The binder covers a surface made of strands, neighbouring loops and several helices on its target, a bacteriocin-protection protein of the YdeI/OmpD-associated family.

Target sequence: MSEDLRFADRGEFRKWLQGNASSDDGVWLIFGKAGGPKTLKASEALEEALCFGWIDGQMQKIDDVSYRKYFSQRRLNSKWSEKNKKLVAELEKRGLMTEHGRSKIEEAKANGQWDAPKAPGITDEDIERIAQILEPYEKAHANFLGMSPSVRKTYTRAYLDAKTDAGREKRLAWMVDRLNRNLKPM

Starting minibinder: SEMDALRYVLDAFEDEYGYDFDLENDEDFKKKEEMQKMIKEYYEEHGGKLDDDLLYELFLKVLFKLFF

Modelled complex:
Amino acid sequence: MSEDLRFADRGEFRKWLQGNASSDDGVWLIFGKAGGPKTLKASEALEEALCFGWIDGQMQKIDDVSYRKYFSQRRLNSKWSEKNKKLVAELEKRGLMTEHGRSKIEEAKANGQWDAPKAPGITDEDIERIAQILEPYEKAHANFLGMSPSVRKTYTRAYLDAKTDAGREKRLAWMVDRLNRNLKPM
Amino acid sequence: SEMDALRYVLDAFEDEYGYDFDLENDEDFKKKEEMQKMIKEYYEEHGGKLDDDLLYELFLKVLFKLFF
Repeated sequence: MSEDLRFADRGEFRKWLQGNASSDDGVWLIFGKAGGPKTLKASEALEEALCFGWIDGQMQKIDDVSYRKYFSQRRLNSKWSEKNKKLVAELEKRGLMTEHGRSKIEEAKANGQWDAPKAPGITDEDIERIAQILEPYEKAHANFLGMSPSVRKTYTRAYLDAKTDAGREKRLAWMVDRLNRNLKPM
Repeated sequence: SEMDALRYVLDAFEDEYGYDFDLENDEDFKKKEEMQKMIKEYYEEHGGKLDDDLLYELFLKVLFKLFF
């Protein structure tokens, strides 16, 4: 049914979007890697999509030097990431946003998706609990305290999200091993 | 939808860690393929109904699978 589209640069995709942004159907875009077809970059495609109220999604490998990504209109109840909020603000400042894209943003503000709360956050108290649990593991404890707030939150989330005492024990062992090597969880 | 689950997980990686899969890097490409497989399987196991708690659990499962 759908054909894969190939655009040499972002201007070609923008022109396509100007004529097709209201389509109920999405489209697969081909992206070339080193040694593959010359195409716009995926980051450029996302920027143009956002200007018209579209968003990227699933990707699929085509061969060793190319892949495709699906682009479609943003759905009514789709949540907005902080990255994409910042990006559309910058695109507006650069004069690149279109009314179709602004309409999607206004819909998200009106239905609460723009301001929807994230999953329950990890508190400073949660992080302190993990630091205390790590105290017997001198090296791991010291390295944990030296990690960025984001990294400490991830380790904390991993521990606290365990559903059983056995699972929590396994996650603690994993944490201690990685922290002894001064590694991030990812 | 499955696409909504994928977007949730990708957004969580970006919002929480500034992590974006580099599709020019072979290892990151493979990680993203595995993530999409995991999301599809999780979505199907739950009958296509993923509330915010299940989506957060899915994100954590993906996080630990790919970086463990």

The binder's helix 1 runs from the target's I55 and G57 past S81 to R157. Helix 2 lies against the strand carrying M59, and helix 3 reaches D161 and W174. Every structure and outcome here is a model's prediction, not a laboratory measurement. Each mutant is built on, and compared with, the best design so far, called the working design.

## D11N in helix 1

With D11N, predicted binding improves. The binder's aspartate only rests against the target's S81. Asparagine keeps that contact and adds a hydrogen bond to the target's K79 backbone, plausibly because its amide can donate one where a carboxylate cannot. Elsewhere, binder E14 gains a hydrogen bond to S81, while binder D52 loses its salt bridge to K79. N11 joins the working design.

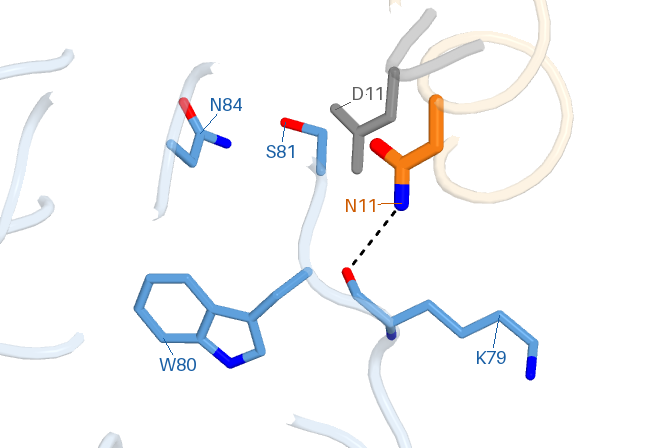
D11N beside target K79, W80 and S81, with the old side chain gray, the new one orange and target residues blue. In every panel, a dashed line is a polar contact in that particular model; a bond that most other predictions lack is treated as absent in the text.

## L23K and F67V

For the L23K and F67V mutant, the modelled interface binds worse. In the binder's loop, leucine lies against target M59 and Y67, whereas lysine finds no lasting partner. In helix 3, valine retains phenylalanine's contact with target M186 and adds W174 and P185. Binder E16 also loses its salt bridge to target R157. Neither mutation can be blamed separately, and both are dropped.

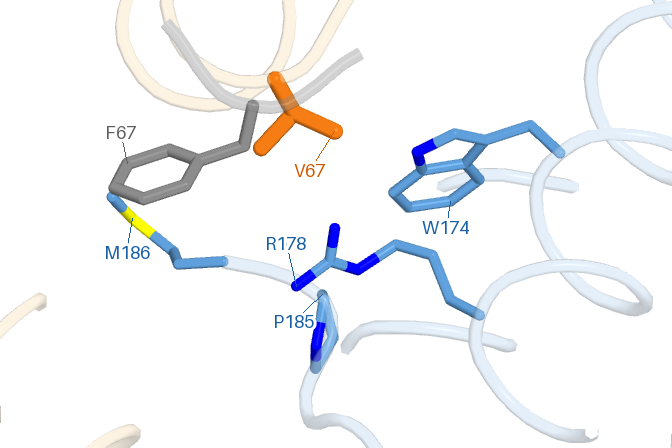
F67V with target W174, P185 and M186.

## E16Y in helix 1

Judged against the working design, the E16Y mutant's predicted hold is firmer. Glutamate pairs with the target's R157. Tyrosine gives up that salt bridge but lies against K118, A119 and R157 and hydrogen-bonds to the A119 backbone. Lysine and arginine have long hydrocarbon stems, so a ring may suit this patch better than an opposite charge. Y16 is kept.

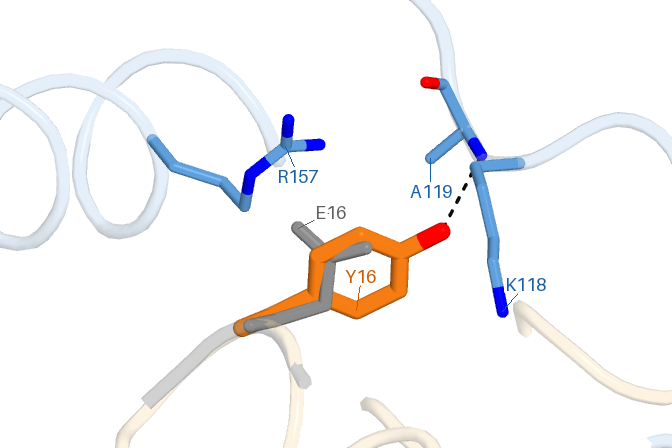
E16Y with target K118, A119 and R157.

## Y56F in helix 3

Y56F weakens the computed interaction. The binder's tyrosine touches target A119 and D161 and hydrogen-bonds to D161. Phenylalanine still touches D161 but loses the bond and the A119 contact. Since the residues differ only by a hydroxyl, that group probably helps seat the ring. Y56 stays.

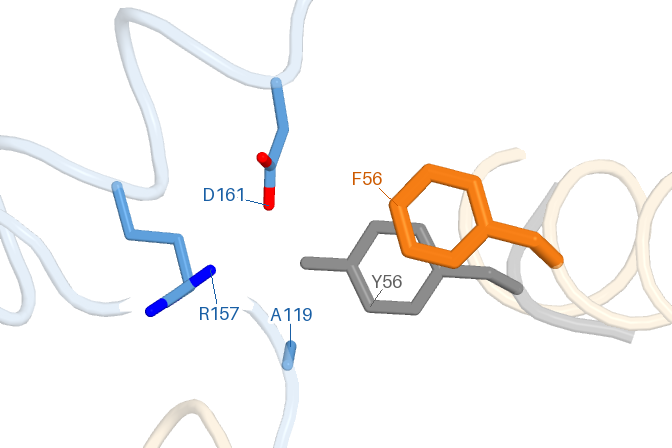
Y56F with target A119, R157 and D161.

## Q36W in helix 2

According to the model, Q36W likely diminishes binding sharply. Glutamine lies against target Q58 and M59 and hydrogen-bonds to the M59 backbone. Tryptophan bonds to Q58 instead and loses M59. A bulky ring may fit poorly along this strand, though the contacts alone hardly explain so large a drop. Q36 remains.

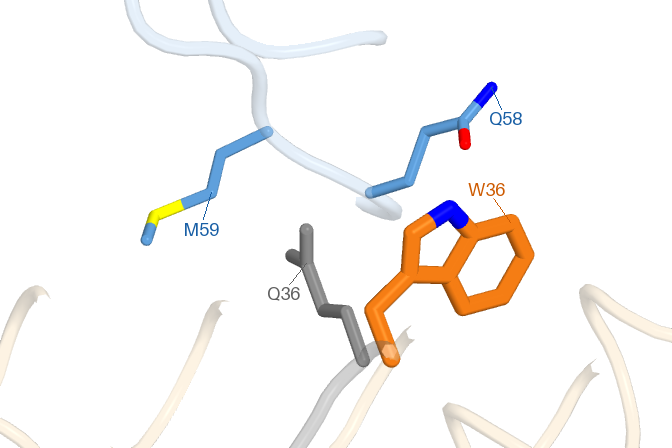
Q36W with target Q58 and M59.

## D15S and Y17L

Once D15S and Y17L are introduced, the binder is predicted to bind far more loosely. Aspartate contacts target S81 and E82, bonding to the E82 backbone despite their like charges, while serine merely grazes K118. Tyrosine covers target T154, A158 and M186, while leucine only brushes T154. Binder N11 also loses its bond to the K79 backbone. Both shorter side chains seem to fall short of their partners, but their effects cannot be separated. Neither is kept.

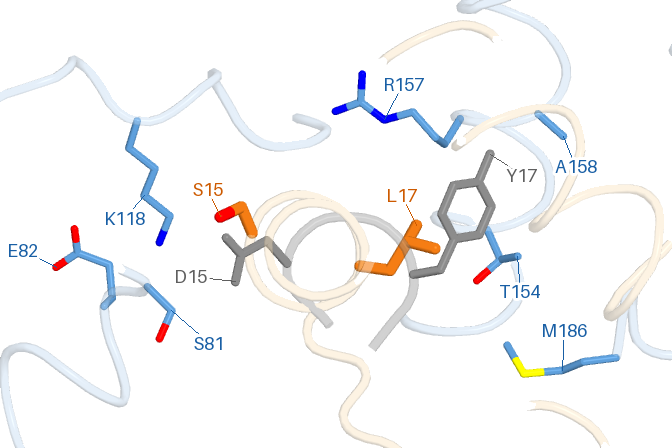
D15S and Y17L with target S81, E82, K118, T154, A158 and M186.

## F29E in helix 2

With F29E, predicted binding weakens drastically. Phenylalanine sits against target M59, K61 and Y67. The model cannot place the mutant with confidence, so glutamate's contacts are unknown. A reasonable inference is that this largely nonpolar patch anchors the ring and poorly accommodates a charged group that prefers water. F29 stays.

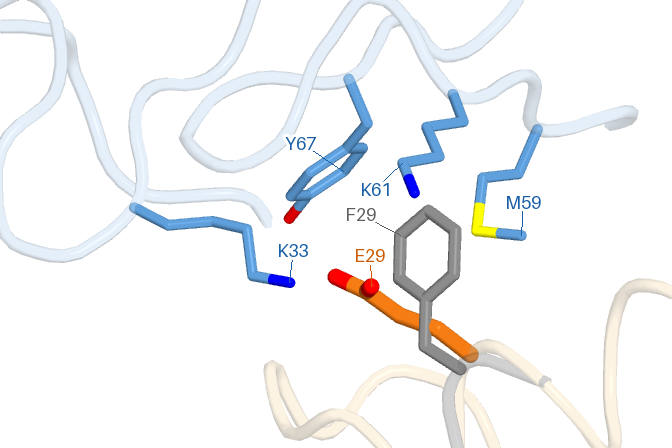
F29E laid onto the earlier design's pose, with target M59, K61 and Y67.

## R7I and Y56H

The R7I and Y56H mutant binds worse in the model. Isoleucine preserves arginine's contact with target I55 but cannot make its salt bridge or backbone hydrogen bond to target D56. At binder position 56, histidine still bonds to target D161 yet, like phenylalanine, misses A119. Either loss could matter, and both mutations are discarded.

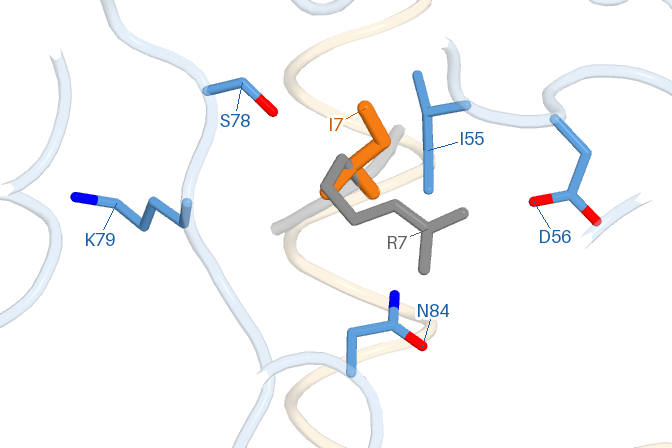
R7I with target I55 and D56.

## L6A in helix 1

Compared with the working design, L6A has a looser predicted hold. Leucine lies over target G57 and Q58, while alanine makes no persistent contact. Glycine leaves the strand's surface exposed, and a methyl group is probably too short to cover it. L6 is retained.

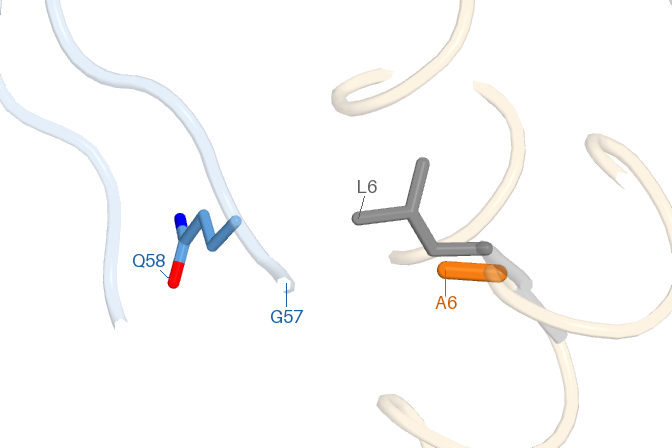
L6A with target G57 and Q58.

## L23G and K32H

Together, L23G and K32H strengthen the predicted interaction. Glycine gives up leucine's contacts with target M59, Y67 and K69, but its backbone hydrogen-bonds to target K33. Histidine keeps lysine's contact with M59, adds Q58 and removes a positive charge near K69. Loop flexibility and reduced repulsion are both plausible causes, and neither is isolated.

Binder L10 now reaches target G57, and binder F29 reaches Q60. Binder Q36 loses its bond to the M59 backbone, which suggests that this bond is dispensable. Both mutations enter the working design.

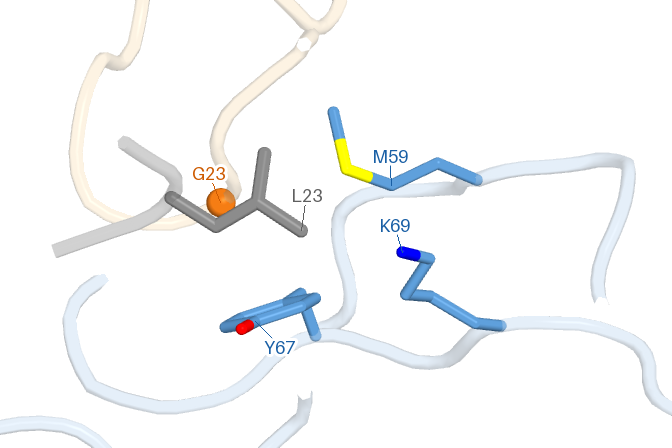
L23G with target M59, Y67 and K69.

## D20S and D26Q

From what the model says, D20S and D26Q together likely have little effect on binding. Binder D20 and D26 form salt bridges with target K83 and K33, respectively. Serine only skims K83, and glutamine hydrogen-bonds to K61 instead. The bridges may be worth little, as is common for charge pairs exposed to water, or the new bond may compensate. The working design is unchanged.

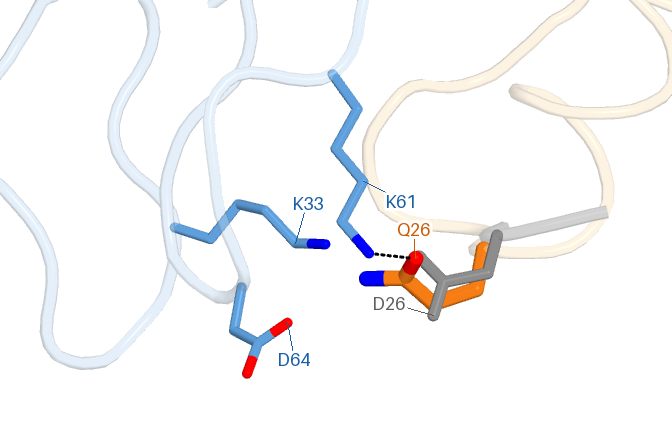
D26Q with target K33 and K61.

## F21L in the loop

Once F21L is in place, the modelled binder attaches more loosely. Phenylalanine only grazes target M59 and leucine has no stable contact, so direct packing explains little. However, binder L10 loses target G57, and binder Y17 loses its hydrogen bonds to target A158 and D161. The ring may support the binder's own shape. F21 stays.

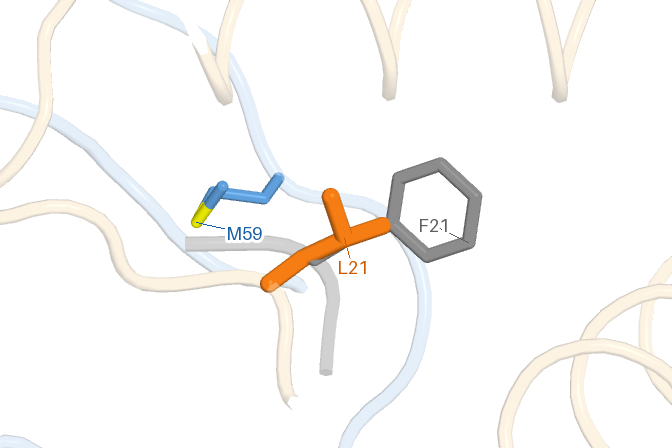
F21L with target M59.

## D22E in the loop

With D22E, predicted binding holds steady. Both acids make only glancing contact with target M59, so the added length apparently finds nothing useful. D22 remains.

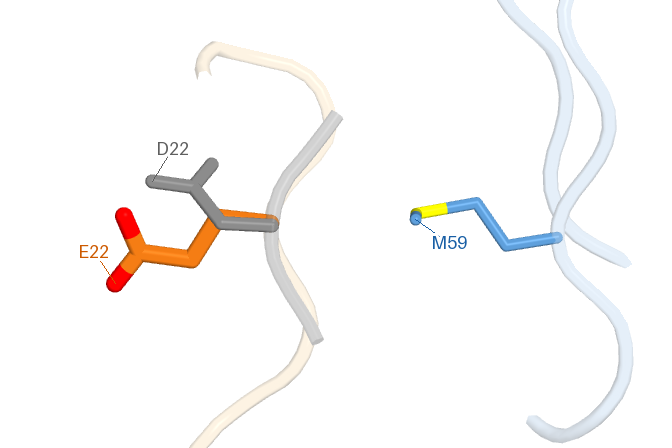
D22E with target M59.

## M3F and F64M

For the M3F and F64M mutant, the computed interface binds about the same. At binder position 3, phenylalanine keeps target Y70 and trades R75 for I55 and G57. At position 64, methionine touches target K170 as phenylalanine does. Binder D4 loses its salt bridge to R75, while binder D15 gains a bond to the K83 backbone. Gains and losses may cancel, and neither mutation is adopted.

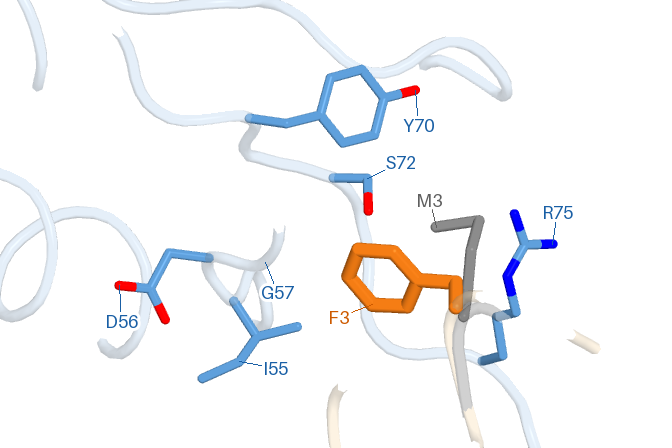
M3F with target I55, G57, Y70 and R75.

## Y17T in helix 1

Against the working design, Y17T's predicted hold is looser. Tyrosine spans target T154, R157, A158 and M186 and hydrogen-bonds to D161 and the A158 backbone. Threonine reaches only M186. It too has a hydroxyl, but apparently lacks the reach and broad face needed here, consistent with leucine's sparse contact earlier. Y17 is kept.

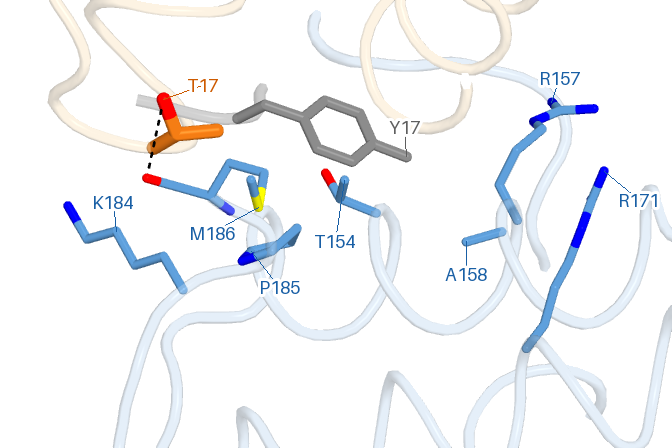
Y17T with target T154, R157, A158 and M186.

## What the target wants

The best design carries D11N, E16Y, L23G and K32H. It is predicted to bind far better than the start, with a confidently modelled interface.

Final sequence: SEMDALRYVLNAFEDYYGYDFDGENDEDFKKHEEMQKMIKEYYEEHGGKLDDDLLYELFLKVLFKLFF

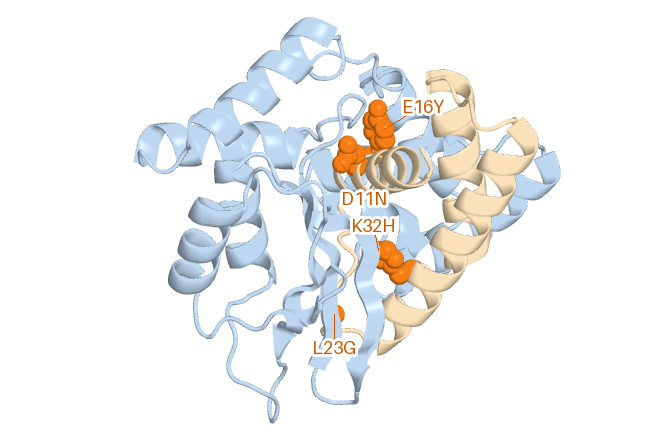
The whole final complex, with the target pale blue, the binder pale orange and side chains that differ from the start as orange spheres.

Along the target's strands, the predictions favor substantial nonpolar side chains: binder F29 against M59, K61 and Y67, and binder L6 over G57 and Q58. Nearby, they prefer glutamine to tryptophan at binder position 36. Around the target's A119, R157 and D161, they favor tyrosines at binder positions 16, 17 and 56, combining ring packing with hydrogen bonds. Binder position 11 suits an amide that can bond to the target's K79 backbone.

G23 and H32 are supported only as a pair, and the case for retaining binder R7 and D15 also rests on double mutants. Binder positions 3, 20, 22, 26 and 64 appear more tolerant, within the combinations tried. The predictions argue against a negative charge at binder position 29, bulk at 36, removing the hydroxyl at 56, and shrinking 6, 17 or the seemingly peripheral F21.